Target, the plasmid stabilization system protein from Pedobacter: MEYDAVFSSHVKDELQESYDWYEGKQLGLGERFLTIIERAVSTICRHPAAFSIKLNKFREYPVPKFLYVIIYEIVPDKGGVYILHVFNTYLNPKKK

Starting nanobody, numbered sequentially along the chain: EVQLVESGGGLVQAGGSLRLSCVASGITGSRFRMAWYRQPPGNERDWVATIILVVTRYADSVKGRFTVSRDNAKNTLYLQMNSLEPEDTATYYCWDLDRRIWGQGTLVTVSS

The two are predicted to dock like this:
Amino acid sequence: MEYDAVFSSHVKDELQESYDWYEGKQLGLGERFLTIIERAVSTICRHPAAFSIKLNKFREYPVPKFLYVIIYEIVPDKGGVYILHVFNTYLNPKKK
Amino acid sequence: EVQLVESGGGLVQAGGSLRLSCVASGITGSRFRMAWYRQPPGNERDWVATIILVVTRYADSVKGRFTVSRDNAKNTLYLQMNSLEPEDTATYYCWDLDRRIWGQGTLVTVSS
């Protein structure tokens, strides 16, 4: 069963900022970053309940290689996954 | 049975605006990686914009004038085109990067 992903406005800003930052460090690194995030979101959509609830109904997906976590919520009645945040855990060690 | 259908093209005066739509049908998976291309009369298809997840990129010739957005509930990709110039005249196509599927195209003509 594969759910549909919906992205918050916060995630748009977070991903655009991260993309610009990585691309500024090395041409093409932003594209590699987005590919890894896209694969992580696809995994969440296929297995939305695979990770435990950390706070209320929010779940965390640890993104390998870039030290990011994806915060998401499952809406089973709609078959949807709401992607709420994408945080860099190294730069933001204090999360919630 | 997977199809992308563009619409919203037409004739517009220079300086005007149009919003193009690209509706996906027969697709059940994600459409995270999408793009807009255009083909001016007698020329090759040129890249216009890409959206991956929610991150957008634009060709230099359209930056600040064109905006890509999407409505996942409607399976629709949008291209808002402002401050149109005669050189924007082309058939506009949407492209699914993962599935490698083109839409049928919608003609935009910008008159002087």
């Amino acid at each position: 069963m594969e759910y549909d992903a919906v992205f918050s406005s916060h995630v748009k800003d977070e991903l655009q900022e991260s993309y610009d930052w990585y691309e500024g460090k090395q041409l093409g690194l932003g594209e590699r970053f987005l590919t890894i995030i896209e694969r992580a979101v696809s995994t969440i959509c296929r297995h939305p309940a695979a990770f435990s609830i950390k706070l209320n109904k929010f779940r965390e997906y640890p993104v390998p290689k870039f030290l990011y976590v994806i915060i998401y919520e499952i809406v089973p009645d709609k078959g949807g996954v709401y992607i709420l945040h994408v945080f860099n855990t190294y730069l933001n060690p204090k999360k919630k | 049975e997977v199809q992308l259908v563009e619409s919203g093209g037409g004739l517009v005066q220079a300086g005007g605006s149009l919003r193009l739509s690209c509706v996906a049908s027969g697709i059940t998976g994600s459409r995270f990686r999408m793009a807009w291309y255009r083909q001016p009369p007698g020329n090759e298809r040129d890249w216009v914009a890409t959206i991956i997840l929610v991150v957008t990129r634009y060709a230099d010739s359209v930056k600040g004038r064109f905006t890509v957005s999407r409505d996942n509930a409607k399976n629709t990709l949008y291209l808002q085109m402002n401050s149109l110039e005669p050189e924007d005249t082309a058939t506009y196509y949407c492209w699914d990067l993962d599935r490698r599927i083109w839409g049928q195209g919608t003609l935009v003509t910008v008159s002087s």

All structures and effects on binding described here were predicted by computer, and none was measured.

Design 1 made the mutation I52V in the binder's CDR2, and it was predicted to be harmless, with no clear gain either. Both isoleucine and valine lay against L34 on a target helix, so the shorter branched side chain still reached this hydrophobic partner. The starting sequence remained the baseline.

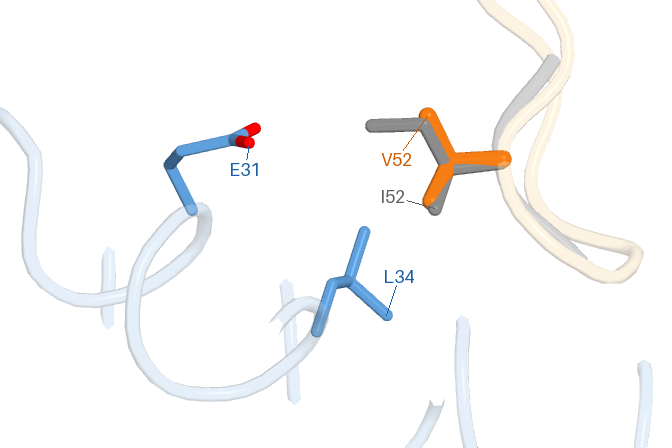
I52V beside target E31 and L34, with the old side chain in gray, the new one in orange and target residues in blue. Dashes in these pictures mark polar contacts in a single prediction; only those that persist from model to model count as bonds in the text.

With L53H in CDR2, design 2 was expected to be a weaker binder. L53 had nestled among target F7, L15, I37 and E38, a largely hydrophobic patch spanning a strand and helices. The histidine variant could not be placed reliably on the target. A polar ring was probably a poor substitute for leucine in these surroundings, and L53 was kept.

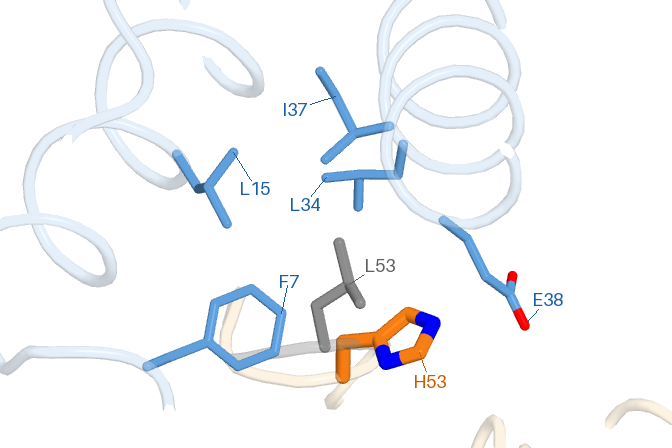
L53H with target F7, L15, L34, I37 and E38.

Design 3 combined F32M in CDR1 with V54E in CDR2, and computed binding went down. F32 had contacted target A5, F7, E38 and V41, while V54 had rested on F7 and K12. No dependable complex emerged for the variant. Losing the aromatic ring or putting a charge beside target F7 could have been responsible, but the effects could not be separated. Both mutations were dropped.

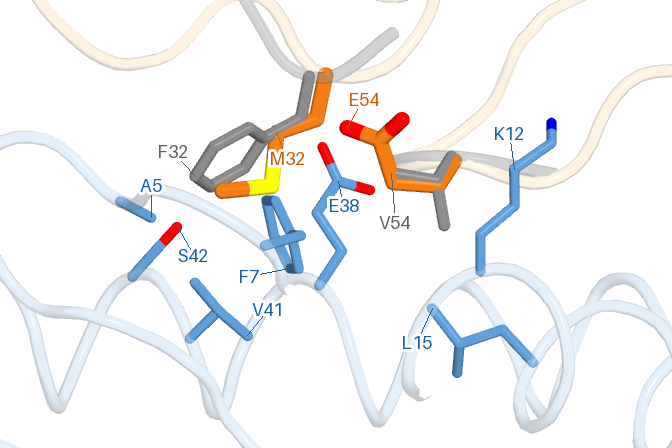
F32M and V54E with target A5, F7, K12, L15, E38, V41 and S42.

Design 4 carried V54P, and predicted affinity decreased. The binding geometry became too uncertain to show whether proline kept valine's contacts with target F7 and K12. Proline restricts the backbone and lacks an amide hydrogen, so it may have distorted this part of CDR2. The baseline was unchanged.

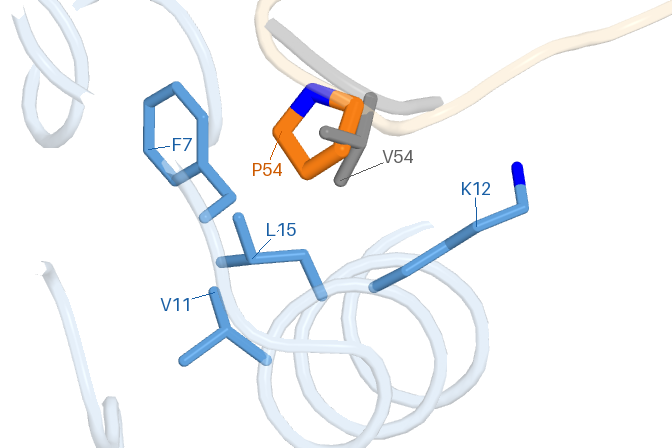
V54P near target F7, V11, K12 and L15.

In design 5, S30P in CDR1 and D98R in CDR3 were together predicted to improve binding. S30 had only grazed target S42, whereas P30 settled against target E2. D98 had held a negative charge close to target E38. R98 made no persistent contact, but the binder's R33 gained a salt bridge with E38 and a hydrogen bond to target T35. Removing the aspartate plausibly relieved repulsion and let R33 engage the helix, although the proline's share of the gain was not isolated. Both mutations entered the baseline.

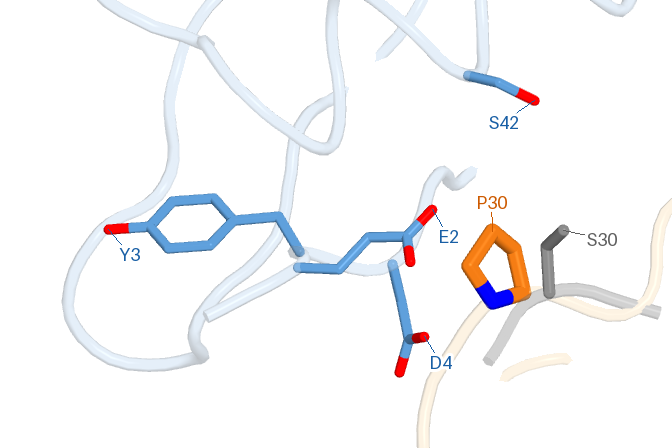
S30P with target E2, Y3, D4 and S42.

Design 6 introduced I52P, and computed binding went down sharply. Isoleucine had leaned on target L34, and with proline there was no trustworthy arrangement of the two proteins. Since valine had been tolerated here, a change in backbone shape just ahead of the binder's L53 seemed a likelier cause than smaller size alone. The mutation was discarded.

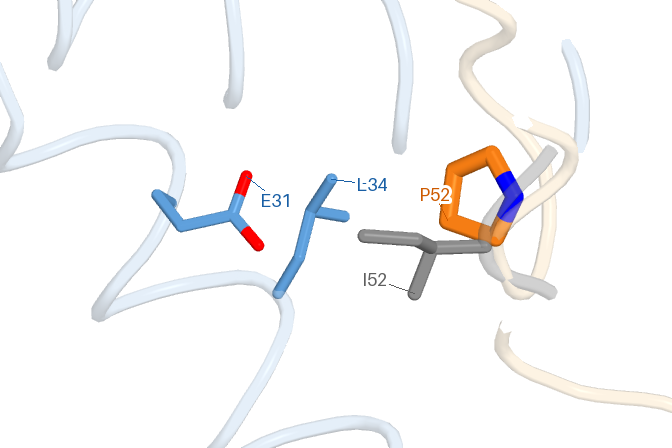
I52P, overlaid on the earlier design's pose, with target E31 and L34.

Design 7, carrying I52Y and L53D, was expected to be a much weaker binder. The original residues had covered target L34 and the patch formed by F7, L15, I37 and E38, and the positions of their replacements could not be established. Aspartate would bring a negative charge among nonpolar side chains and near E38, while tyrosine might crowd L34. Either could have contributed, and neither was retained.

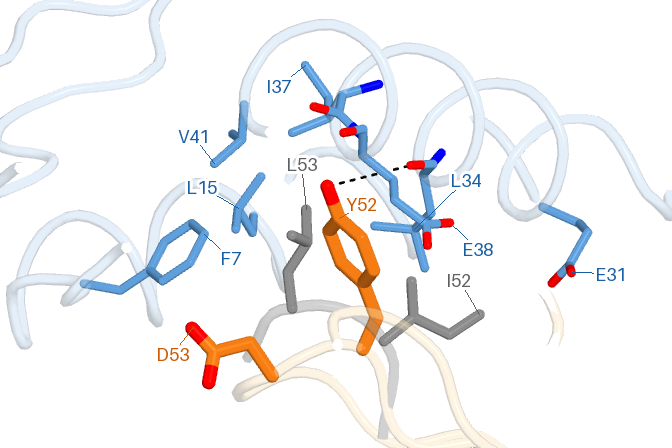
I52Y and L53D with target F7, L15, E31, L34, I37, E38 and V41.

Design 8 made the CDR1 mutation F32L, and predicted affinity increased. In the baseline, F32 had touched target A5, F7, E38, V41 and S42, of which leucine kept F7, E38 and V41. Nearby, the binder's G29 gained a backbone-to-backbone hydrogen bond with target E2, and P30 reached target C45, although binder V55 lost contact with target Y19. The smaller hydrophobic side chain may have allowed CDR1 to seat more closely. This design became the baseline.

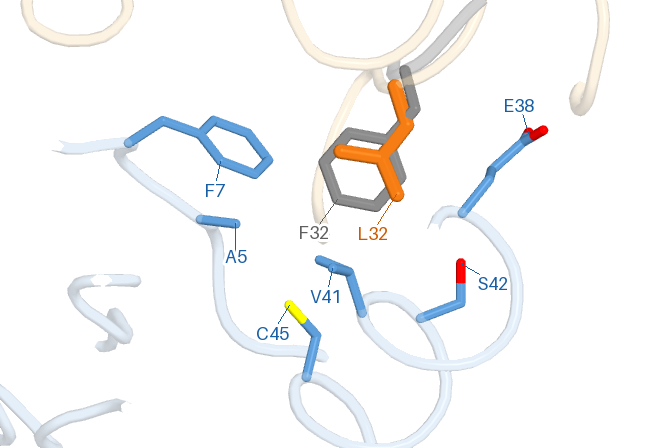
F32L among target A5, F7, E38, V41, S42 and C45.

G29I, in design 9, was predicted to be very harmful. This CDR1 glycine had supplied the backbone hydrogen bond to target E2, and the variant had no well-defined binding mode. Glycine permits close approaches and backbone angles that are difficult for a bulky, branched residue, which could explain the loss. G29 stayed.

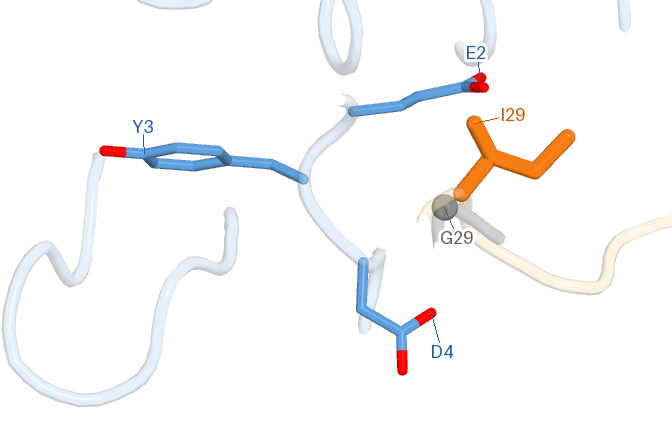
G29I, overlaid on the earlier design's pose, with target E2, Y3 and D4.

Design 10 brought V54T into CDR2, and computed binding went up. Valine had contacted target F7, V11 and K12. Threonine retained F7 and K12, and the neighbouring binder residue V55 regained target Y19. Threonine has nearly the shape of valine but carries a hydroxyl, which may have suited a spot between an aromatic ring and a lysine, though no new hydrogen bond appeared. The mutation was carried forward.

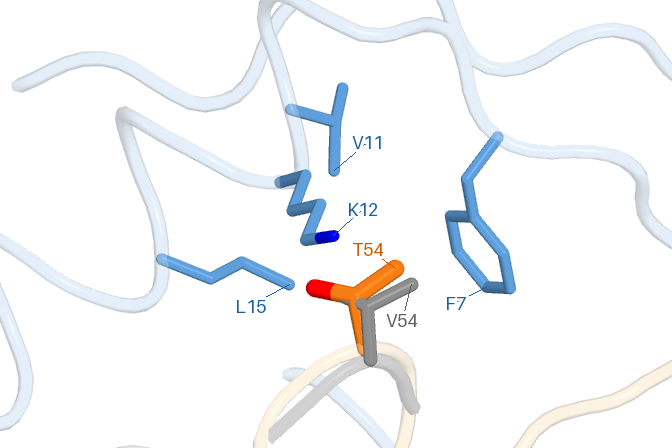
V54T near target F7, V11, K12 and L15.

With P30M in design 11, predicted affinity decreased greatly. Proline had sat against target E2 and C45, while methionine lay on target D4 and A5 instead. Other CDR1 interactions disappeared: T28 with target M1, the salt bridge from R31 to target D4, and L32 with target V41. A new hydrogen bond from the binder's T56 backbone to target Q16 did not compensate. The long, flexible side chain appeared to have shifted CDR1, and P30 was retained.

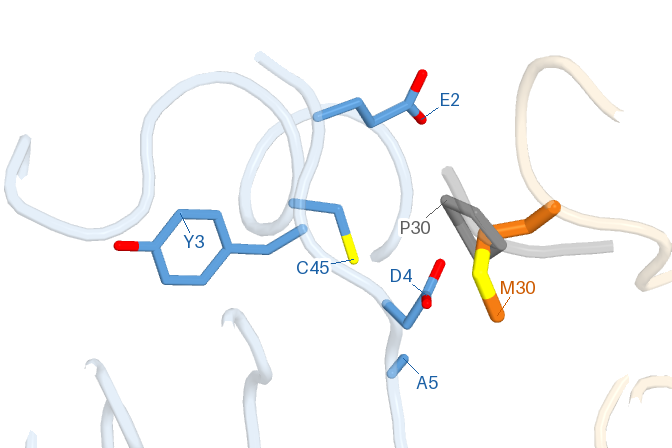
P30M with target E2, Y3, D4, A5 and C45.

Design 12 repeated I52V on the current baseline, and here it was predicted to be helpful. Both side chains again rested against target L34, so the contacts did not explain the gain. The baseline had acquired S30P, F32L, V54T and D98R since the neutral result of design 1, suggesting that the value of the shorter side chain depended on its surroundings. V52 joined the baseline.

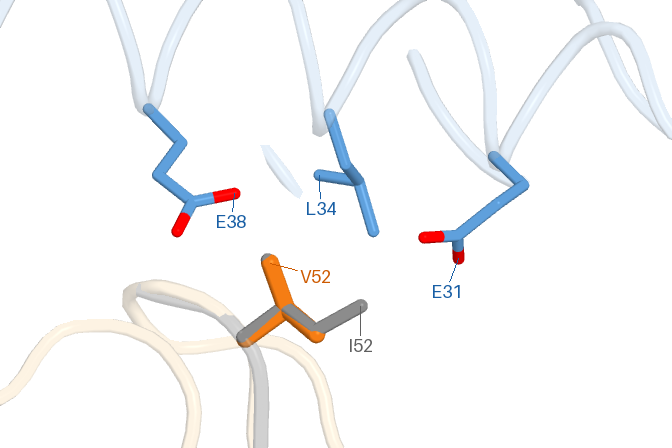
I52V beside target E31, L34 and E38.

Design 13 paired R33Y in CDR1 with R98K in CDR3, a combination predicted to impair binding severely. R33 had formed salt bridges with target E31 and E38, lain along E38 and hydrogen-bonded to T35. Tyrosine held no lasting contact. R98 had only brushed target E2, and lysine found no stable partner. Losing the positive charge facing the acidic helix was a plausible cause, but this design alone could not apportion the damage. The pair was dropped.

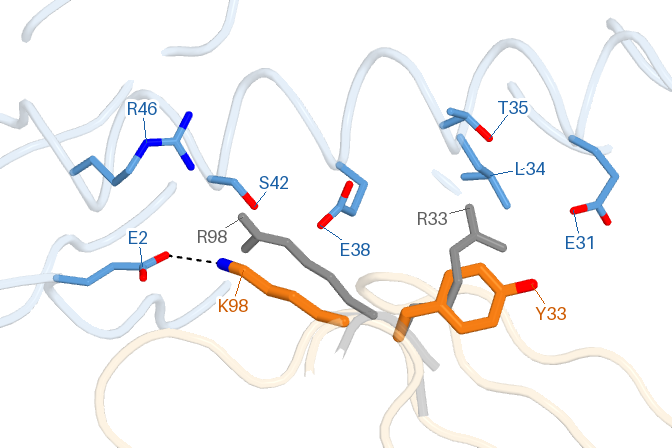
R33Y and R98K with target E2, E31, L34, T35, E38, S42 and R46.

In design 14, the CDR2 mutation R57D sent computed binding steeply down. R57 had lain against target Y19, hydrogen-bonded to it and formed a salt bridge with target E31. The variant could not be positioned with confidence. Reversing the charge probably turned attraction to E31 into repulsion, and the baseline kept its arginine.

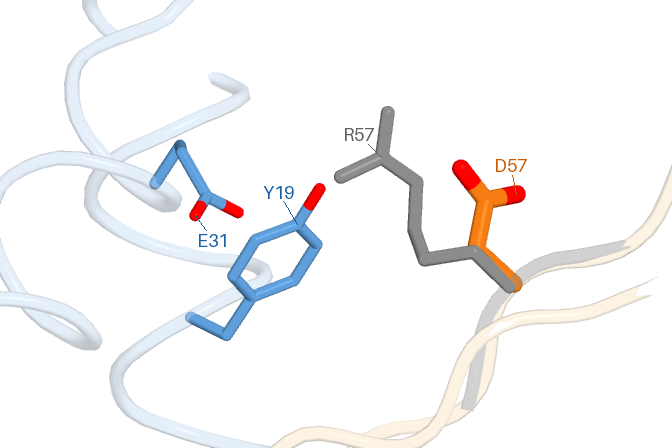
R57D, overlaid on the earlier design's pose, with target Y19 and E31.

Design 15, with T28I in CDR1 and V55L in CDR2, was expected to be a weaker binder. Little changed locally: residue 28 still skimmed target E2, and L55 met target L15, Q16, Y19 and L34 as valine had. Elsewhere, binder R98 gained a hydrogen bond to target S42, but G29 and the framework residue N72 lost theirs to the target backbone at E2 and A5. One or both larger side chains may have nudged the binder out of alignment. Neither was adopted.

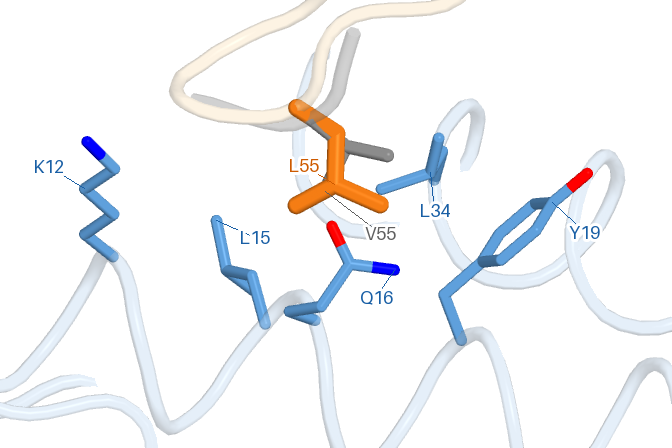
V55L among target K12, L15, Q16, Y19 and L34.

R33Q and R98T came together in design 16, and predicted affinity decreased. Glutamine still touched target E38 but lacked arginine's salt bridges and its hydrogen bond to target T35. Residue 98 traded a marginal contact with target E2 for one with E38. Binder L32 also gained target S42, while V55 lost target Q16. The missing salt bridges were a likely factor, though both mutations removed positive charge. The baseline stood.

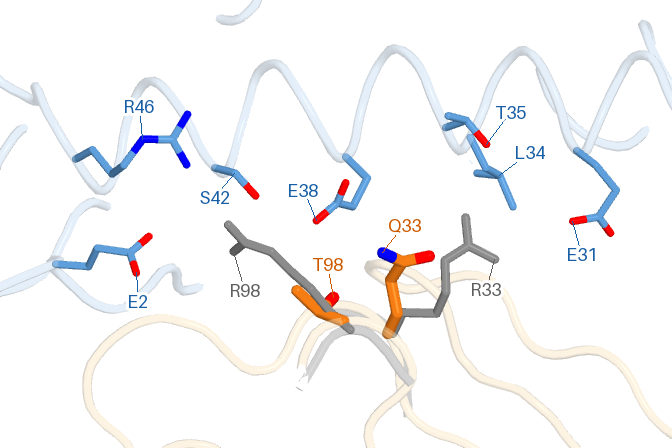
R33Q and R98T with target E2, E31, L34, T35, E38, S42 and R46.

Design 17 made the mutation V55T, which was predicted to be strongly harmful. V55 had been surrounded by target L15, Q16, Y19 and L34, and the variant gave no reliable bound structure. The same exchange had been favorable at position 54. At position 55, the mostly hydrophobic surroundings probably made it costly to strip water from a hydroxyl, despite the similar shape. V55 was kept.

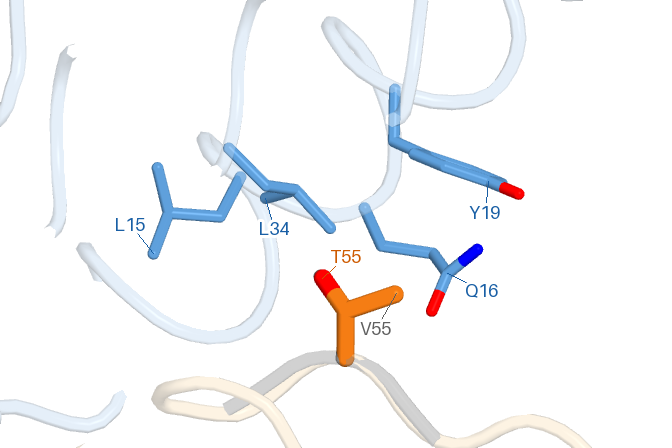
V55T, overlaid on the earlier design's pose, with target L15, Q16, Y19 and L34.

Design 18 carried R33Y alone, and computed binding went down. Tyrosine replaced none of arginine's interactions with target E31, T35 and E38, and binder N72 lost its hydrogen bond to the backbone of target A5. This isolated a role for R33. The decline was smaller than in design 13, suggesting that R98K had added to the loss there, although the faint contact of R98 did little to explain why. R33 remained in the baseline.

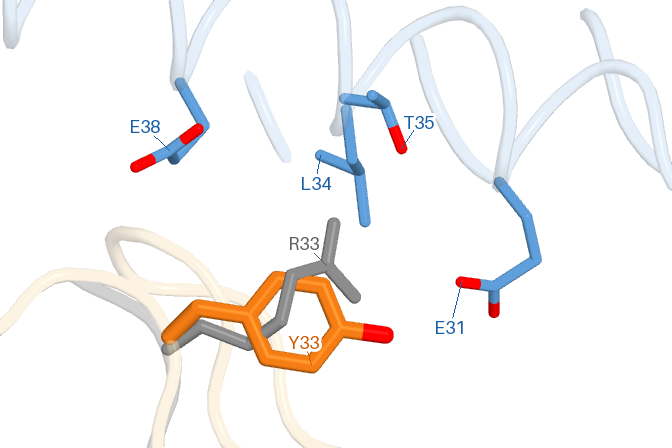
R33Y with target E31, L34, T35 and E38.

With R57K in design 19, predicted affinity stayed about the same. Lysine made only glancing contact with target Y19 and E31, in place of arginine's hydrogen bond, close packing and salt bridge. Set beside R57D, this suggested that a compatible charge near E31 mattered more than those particular interactions. The mutation was not carried forward.

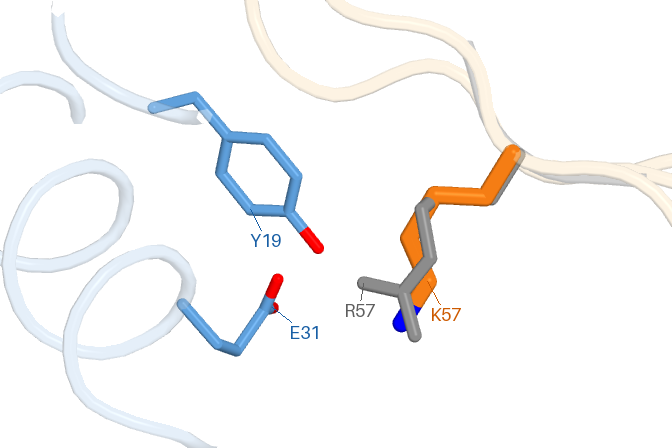
R57K beside target Y19 and E31.

The best design overall was design 12, which carried S30P, F32L, I52V, V54T and D98R. It was expected to be a much stronger binder than the starting nanobody, and its interface was modelled with confidence.

Final sequence: EVQLVESGGGLVQAGGSLRLSCVASGITGPRLRMAWYRQPPGNERDWVATIVLTVTRYADSVKGRFTVSRDNAKNTLYLQMNSLEPEDTATYYCWDLRRRIWGQGTLVTVSS

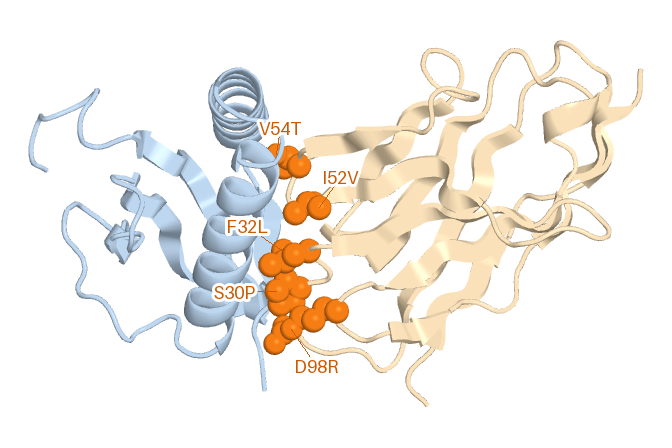
The whole final complex, with the target in pale blue, the binder in pale orange and side chains that differ from the start as orange spheres.

The predictions favored an interface carried by CDR1 and CDR2, with moderately sized aliphatic side chains at its centre. Binder L32 and L53 covered the surface around target F7, E38 and V41, with L53 extending to L15 and I37. Binder V52 met target L34, and V55 fitted among target L15, Q16, Y19 and L34. Threonine was preferred at binder position 54, beside target K12, whereas position 55 appeared to need a nonpolar residue.

Around that centre, the predictions favored positive charge facing the target's acidic residues: binder R33 toward E31 and E38, and arginine or lysine at position 57 near E31 and Y19. Binder R31 also paired with target D4, and N72 bonded to the backbone of target A5, though neither was varied. Glycine at binder position 29 and proline at 30 suited the close approach to target E2, and arginine was the best supported choice at 98, although that position was only changed alongside others.

The changes to avoid, by these predictions, were proline at binder position 52 or 54, bulky replacements at 29 or 30, polar side chains at 53 or 55, loss of the arginine at 33, and an acidic residue at 57 or, less certainly, at 98.